Reshaping a nanobody against a spider calponin homology protein

The target was leucine-rich repeat and calponin homology domain-containing protein 1 from the spider Caerostris darwini. The sequence used may represent just one domain of it.

Target sequence: MRRELDKAREEQELISQLREILESRLKLKLPTDLESALNDGVFLCHLANNIRANSVTCIHVPSPTVPKLTVAKCRRNADNFLEACRRLGVPNDLLCSPQDILGEQGGLVRIAITVQELTTQCSKT

The binder was a nanobody of 118 residues, starting from this sequence: QVQLVETGGGLVQPGGSLKLSCAASGSISNTLLTGWYRQAPGKQRELVATMNGDGSTYSEDSVKGRFTISRDNAKNTVYLQMNSLKPEDTAVYYCNALIYQGRLIEYWGQGTQVTVSS

Numbering runs sequentially along each chain and follows no antibody scheme. The site on the target combined helical residues, including L26, V42, F43 and H46, with one loop around K27 and L28 and another running through V61, P62, S63 and P64. At the outset, the nanobody's CDR1 and CDR2 lay against the region around K27, while CDR3 stretched across F43 and H46 to the proline-rich loop.

All the complexes were computer models, and all the binding outcomes were predictions drawn from them, with nothing measured. Each design was made from the best one so far, called the template, and judged against it.

1. The first change was L33Q in CDR1, where the leucine only grazed target H46. By prediction, the variant should have bound about as well as the template, which stayed in place. The glutamine grazed H46 too, and binder L98 gained packing against target V61. Apparently neither side chain at position 33 engaged the target enough for polarity to matter.

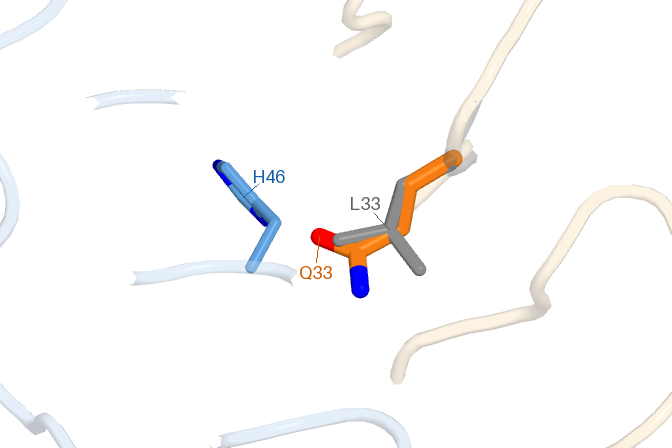
The L33Q change beside target H46, with the old side chain in gray, the new one in orange and the target's residues in blue. Only one of the repeated predictions is pictured each time, with dashes for its possible hydrogen bonds; the text follows the consensus of the predictions, so the two can differ.

2. This design paired Y100W with E106L, both in CDR3. Y100 had rested against target L28, P31 and F43, while E106 lay against target V61 and shared a backbone-to-backbone hydrogen bond with P62. The predicted outcome was a large loss of affinity. No reliable binding pose emerged, so there were no new contacts to read, and the loss could not be assigned to either change alone.

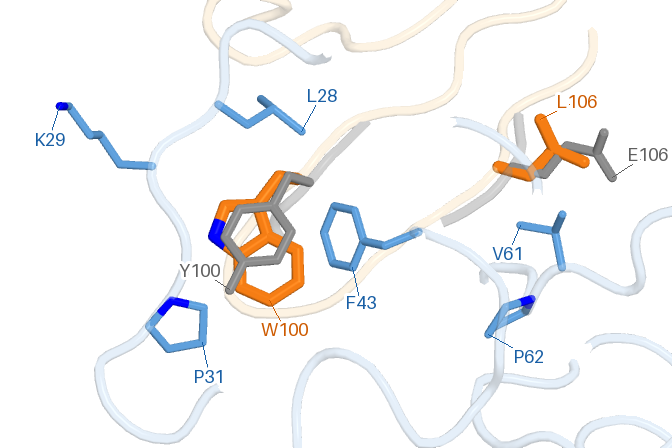
Y100W and E106L laid onto the earlier design's pose, near target L28, P31, F43, V61 and P62.

3. R103G removed a CDR3 arginine that formed a salt bridge with target D40 and hydrogen bonds to N39 and the backbone of S36. Against the template, it was predicted to leave the nanobody a far poorer binder. The variant could not be placed on the target with confidence. Losing those polar contacts may have mattered, as may the flexibility that glycine brings to a loop.

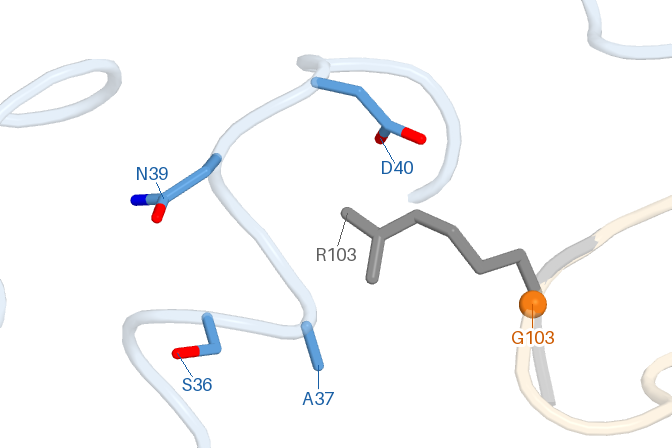
R103G with target S36, A37, N39 and D40.

4. I105N put an amide where a CDR3 isoleucine had lain along target P62, S63 and P64. In the models, the change appeared severely detrimental to binding. The pose was uncertain, so any explanation was tentative. Asparagine lacks isoleucine's branch at the beta carbon, which may have helped hold this stretch extended beside the target loop.

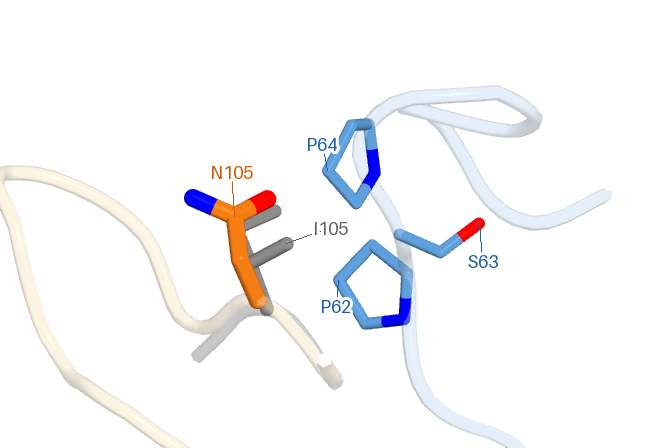
I105N with target P62, S63 and P64.

5. E106M changed only the glutamate that met target V61 and bonded through its backbone to P62. The variant's predicted binding fell far short of the template's, and no dependable pose was found. Methionine could in principle make the same backbone bond, so the contacts did not explain the loss. Perhaps the glutamate's charge or shape helped position CDR3.

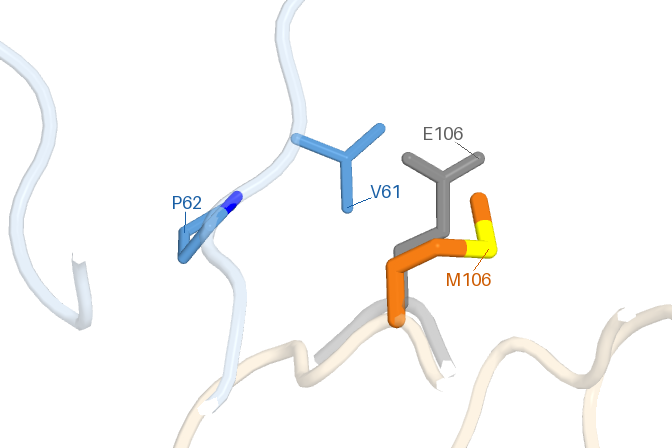
E106M laid onto the earlier design's pose, beside target V61 and P62.

6. L104M replaced the CDR3 leucine that nestled against target V42 and F43. This variant was expected to bind less tightly than the template. Its placement was too uncertain to give new contacts. Both side chains are hydrophobic, so this helical patch may have preferred compact, branched leucine to the more flexible methionine.

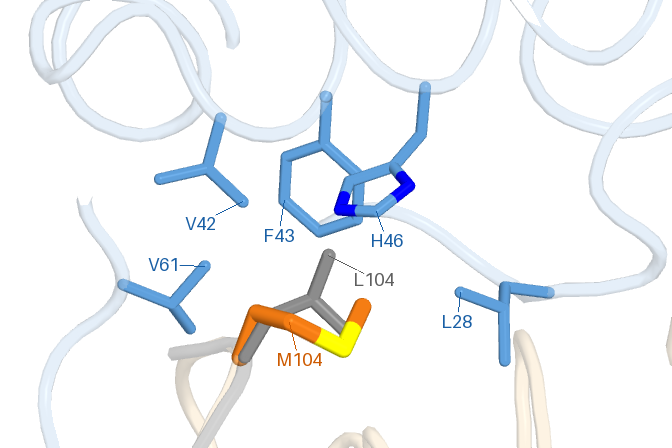
L104M among target L28, V42, F43, H46 and V61.

7. N52Y altered a CDR2 asparagine that had no consistent contact with the target. Here the prediction was a gain of affinity, and the design became the template. The tyrosine only brushed target N49. Its longer aromatic side chain may have begun to fill space beside that helix, although so faint a contact hardly explained the gain.

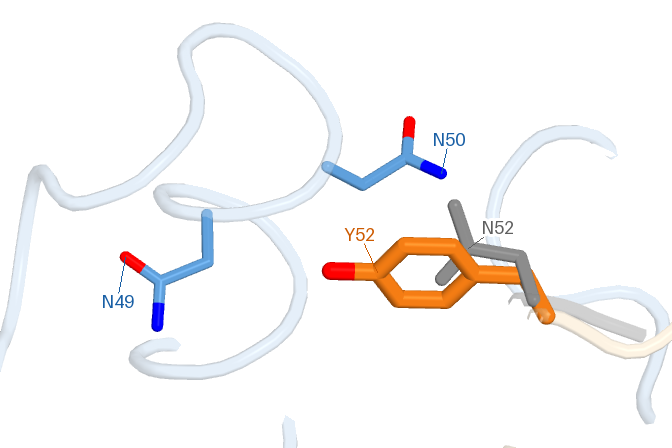
N52Y with target N49 and N50.

8. R103T returned to the CDR3 arginine, which in the new template merely skimmed target D40 and P67. The change was predicted to make the nanobody a poorer binder. Threonine made only glancing contact with target D40 and P62. Since the earlier salt bridge was no longer evident in the template, arginine may have contributed through its overall charge or its influence on loop shape.

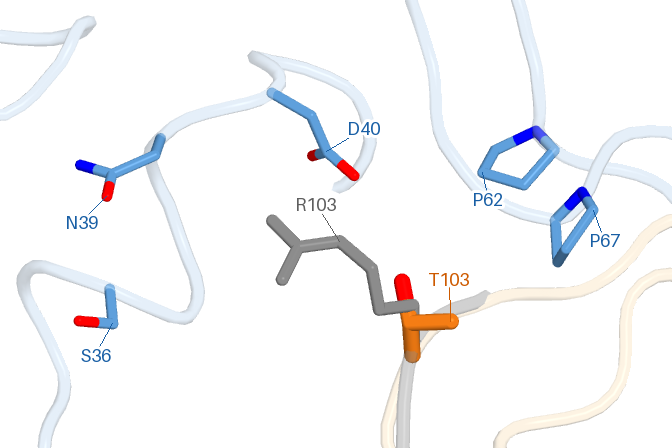
R103T with target S36, N39, D40, P62 and P67.

9. N30V replaced a CDR1 asparagine that lightly touched target L28. In the calculations it appeared detrimental to binding. The valine reached the edges of target K27 and L28 without settling against either. The added hydrophobic surface seemingly bought little, and asparagine may have better suited the local backbone.

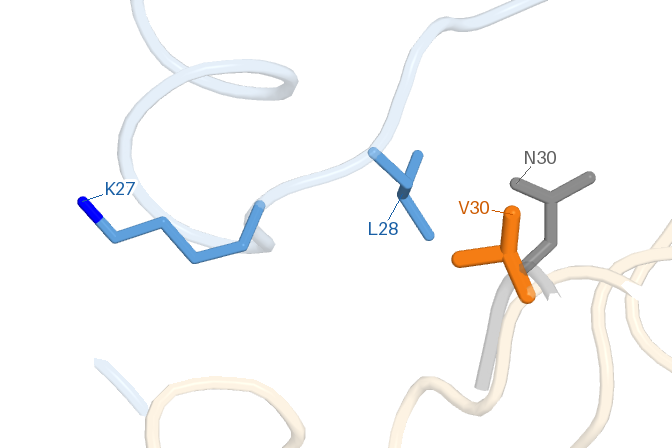
N30V with target K27 and L28.

10. This design combined L33V in CDR1 with S56T in CDR2. L33 had grazed target H46, and S56 had no lasting target contact. The variant's modelled binding outperformed the template's, and both changes were carried forward. V33 now packed against H46, while T56 brushed target N50. Elsewhere, binder L32 gained packing with target F43, and binder Y52 leaned on target L26 and hydrogen-bonded to H46. The smaller valine may have let both loops settle closer, but neither change was tested alone.

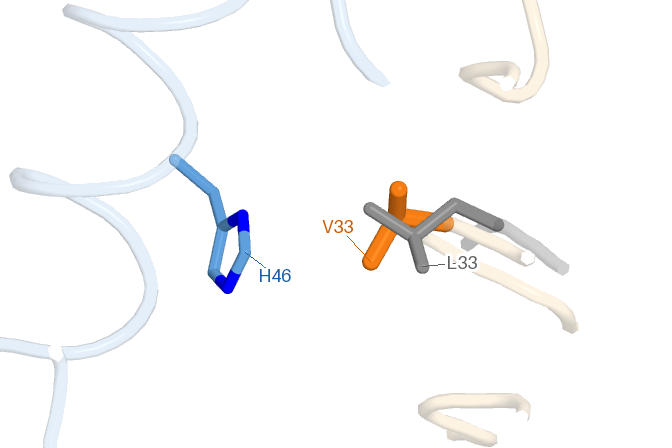
L33V beside target H46.

11. I105T changed the isoleucine that by then lay against target P62, S63, P64 and P67. The variant was expected to bind more tightly than the template, and took its place. Threonine packed against only S63 and P64, so more extensive contact was not the explanation. It keeps the beta branch that asparagine lacked, which suggested that a small, branched shape mattered more here than hydrophobicity.

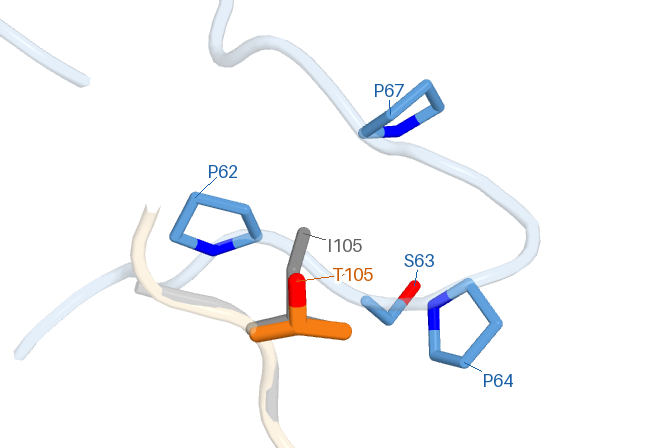
I105T with target P62, S63, P64 and P67.

12. D54A trimmed a CDR2 aspartate that sat against target R25 and K27 and hydrogen-bonded to N50. The computed outcome was a large loss of affinity. Alanine kept only a faint contact with K27, and binder Y52 lost its packing with target L26 and H46, along with its hydrogen bond to H46. The aspartate, an acidic group beside basic residues, probably anchored CDR2 and held the tyrosine in position.

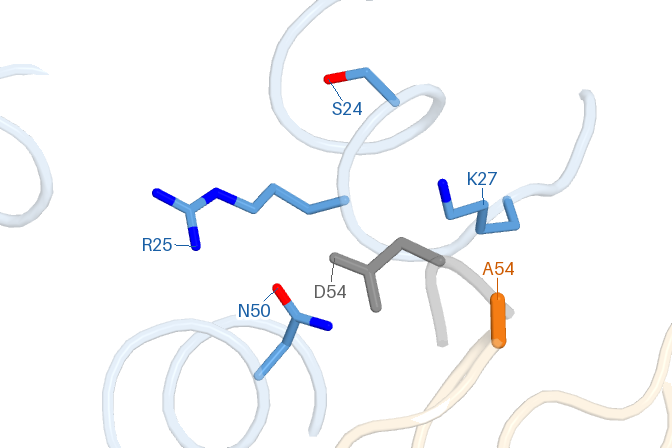
D54A with target S24, R25, K27 and N50.

13. N30Y and E106Y came together. N30 had just reached target L28, while E106 held its usual contacts with target V61 and P62. Against the template, the pair was predicted to leave a poorer binder. The nanobody took a different pose, with Y30 against target V61 and P62, and Y106 packed against target H46 and hydrogen-bonded to both H46 and the backbone of L26. These new contacts apparently did not compensate for the old arrangement, though the two changes' effects could not be separated.

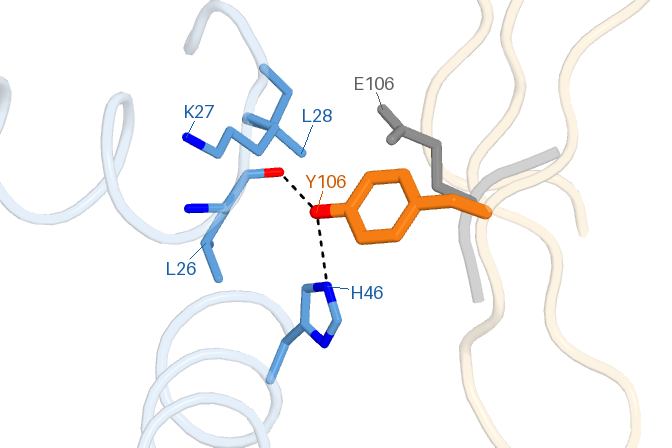
E106Y with target L26, K27, L28 and H46, the old binder laid onto the new pose.

14. E106W placed a bulky indole where the glutamate had adjoined target V61 and P62. By prediction, it appeared strongly detrimental to binding, and no trustworthy pose resulted. Every replacement tried here removed the negative charge and added hydrophobic character, and every design carrying one fared worse. That pointed to a role for glutamate itself, even without a visible salt bridge to the target.

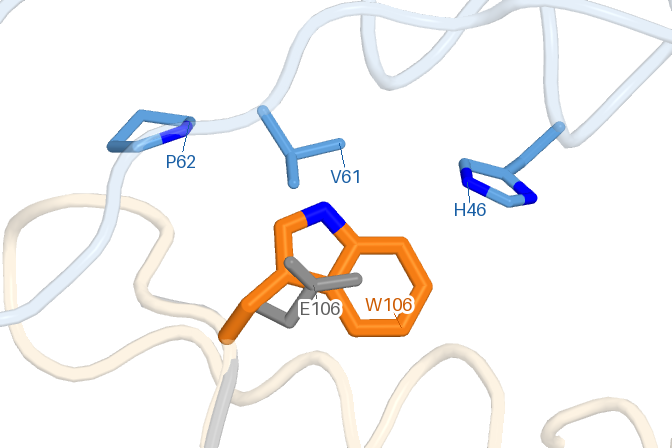
E106W laid onto the earlier design's pose, near target H46, V61 and P62.

15. G53A added a methyl group to a CDR2 glycine that skimmed target L26 and K27. The variant's predicted binding greatly underperformed the template's. The pose changed, and A53 ended up against target P62, in another part of the site. Glycine may have allowed a close approach, or a backbone turn between binder Y52 and D54, that alanine could not.

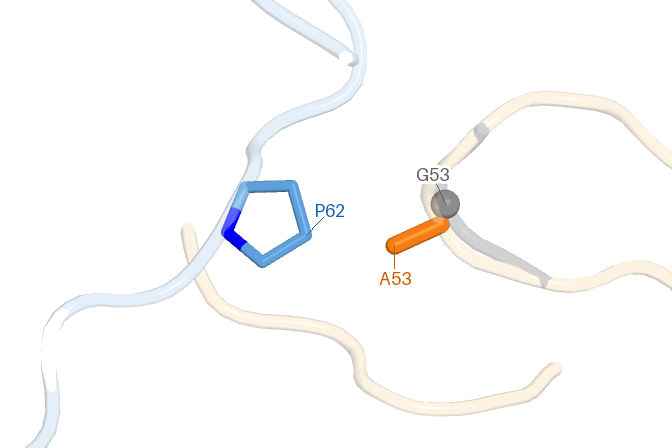
G53A with target P62, the old binder laid onto the new pose.

The best design overall was the eleventh, carrying L33V, N52Y, S56T and I105T. It was predicted to bind far better than the starting nanobody, and its interface was modelled with confidence.

Final sequence: QVQLVETGGGLVQPGGSLKLSCAASGSISNTLVTGWYRQAPGKQRELVATMYGDGTTYSEDSVKGRFTISRDNAKNTVYLQMNSLKPEDTAVYYCNALIYQGRLTEYWGQGTQVTVSS

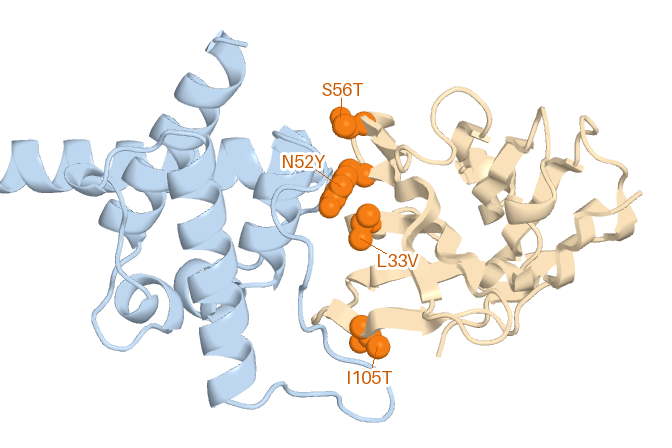
The whole final complex, with the target in pale blue, the binder in pale orange and the side chains that differ from the start as orange spheres.

What, then, did this target want? The predictions favored hydrophobic side chains around its L26, L28, V42, F43 and H46, supplied by binder L32, V33, L98, Y100 and L104. In CDR2, they favored a tyrosine at 52 that could both pack against and hydrogen-bond to target H46, a glycine at 53, and an aspartate at 54 facing target R25, K27 and N50. Nearby, binder Y58 rested against target A53 and N54. Along the target's proline-rich loop, they favored a small, beta-branched threonine at binder position 105 and glutamate at 106, with Y107 lying against target P64.

The predictions argued against enlarging binder G53, trimming D54, or putting asparagine at 105 or hydrophobic and aromatic residues at 106. They also disfavored methionine at 104, valine at 30, and glycine or threonine in place of R103. A residue with little direct contact was therefore not necessarily free to change.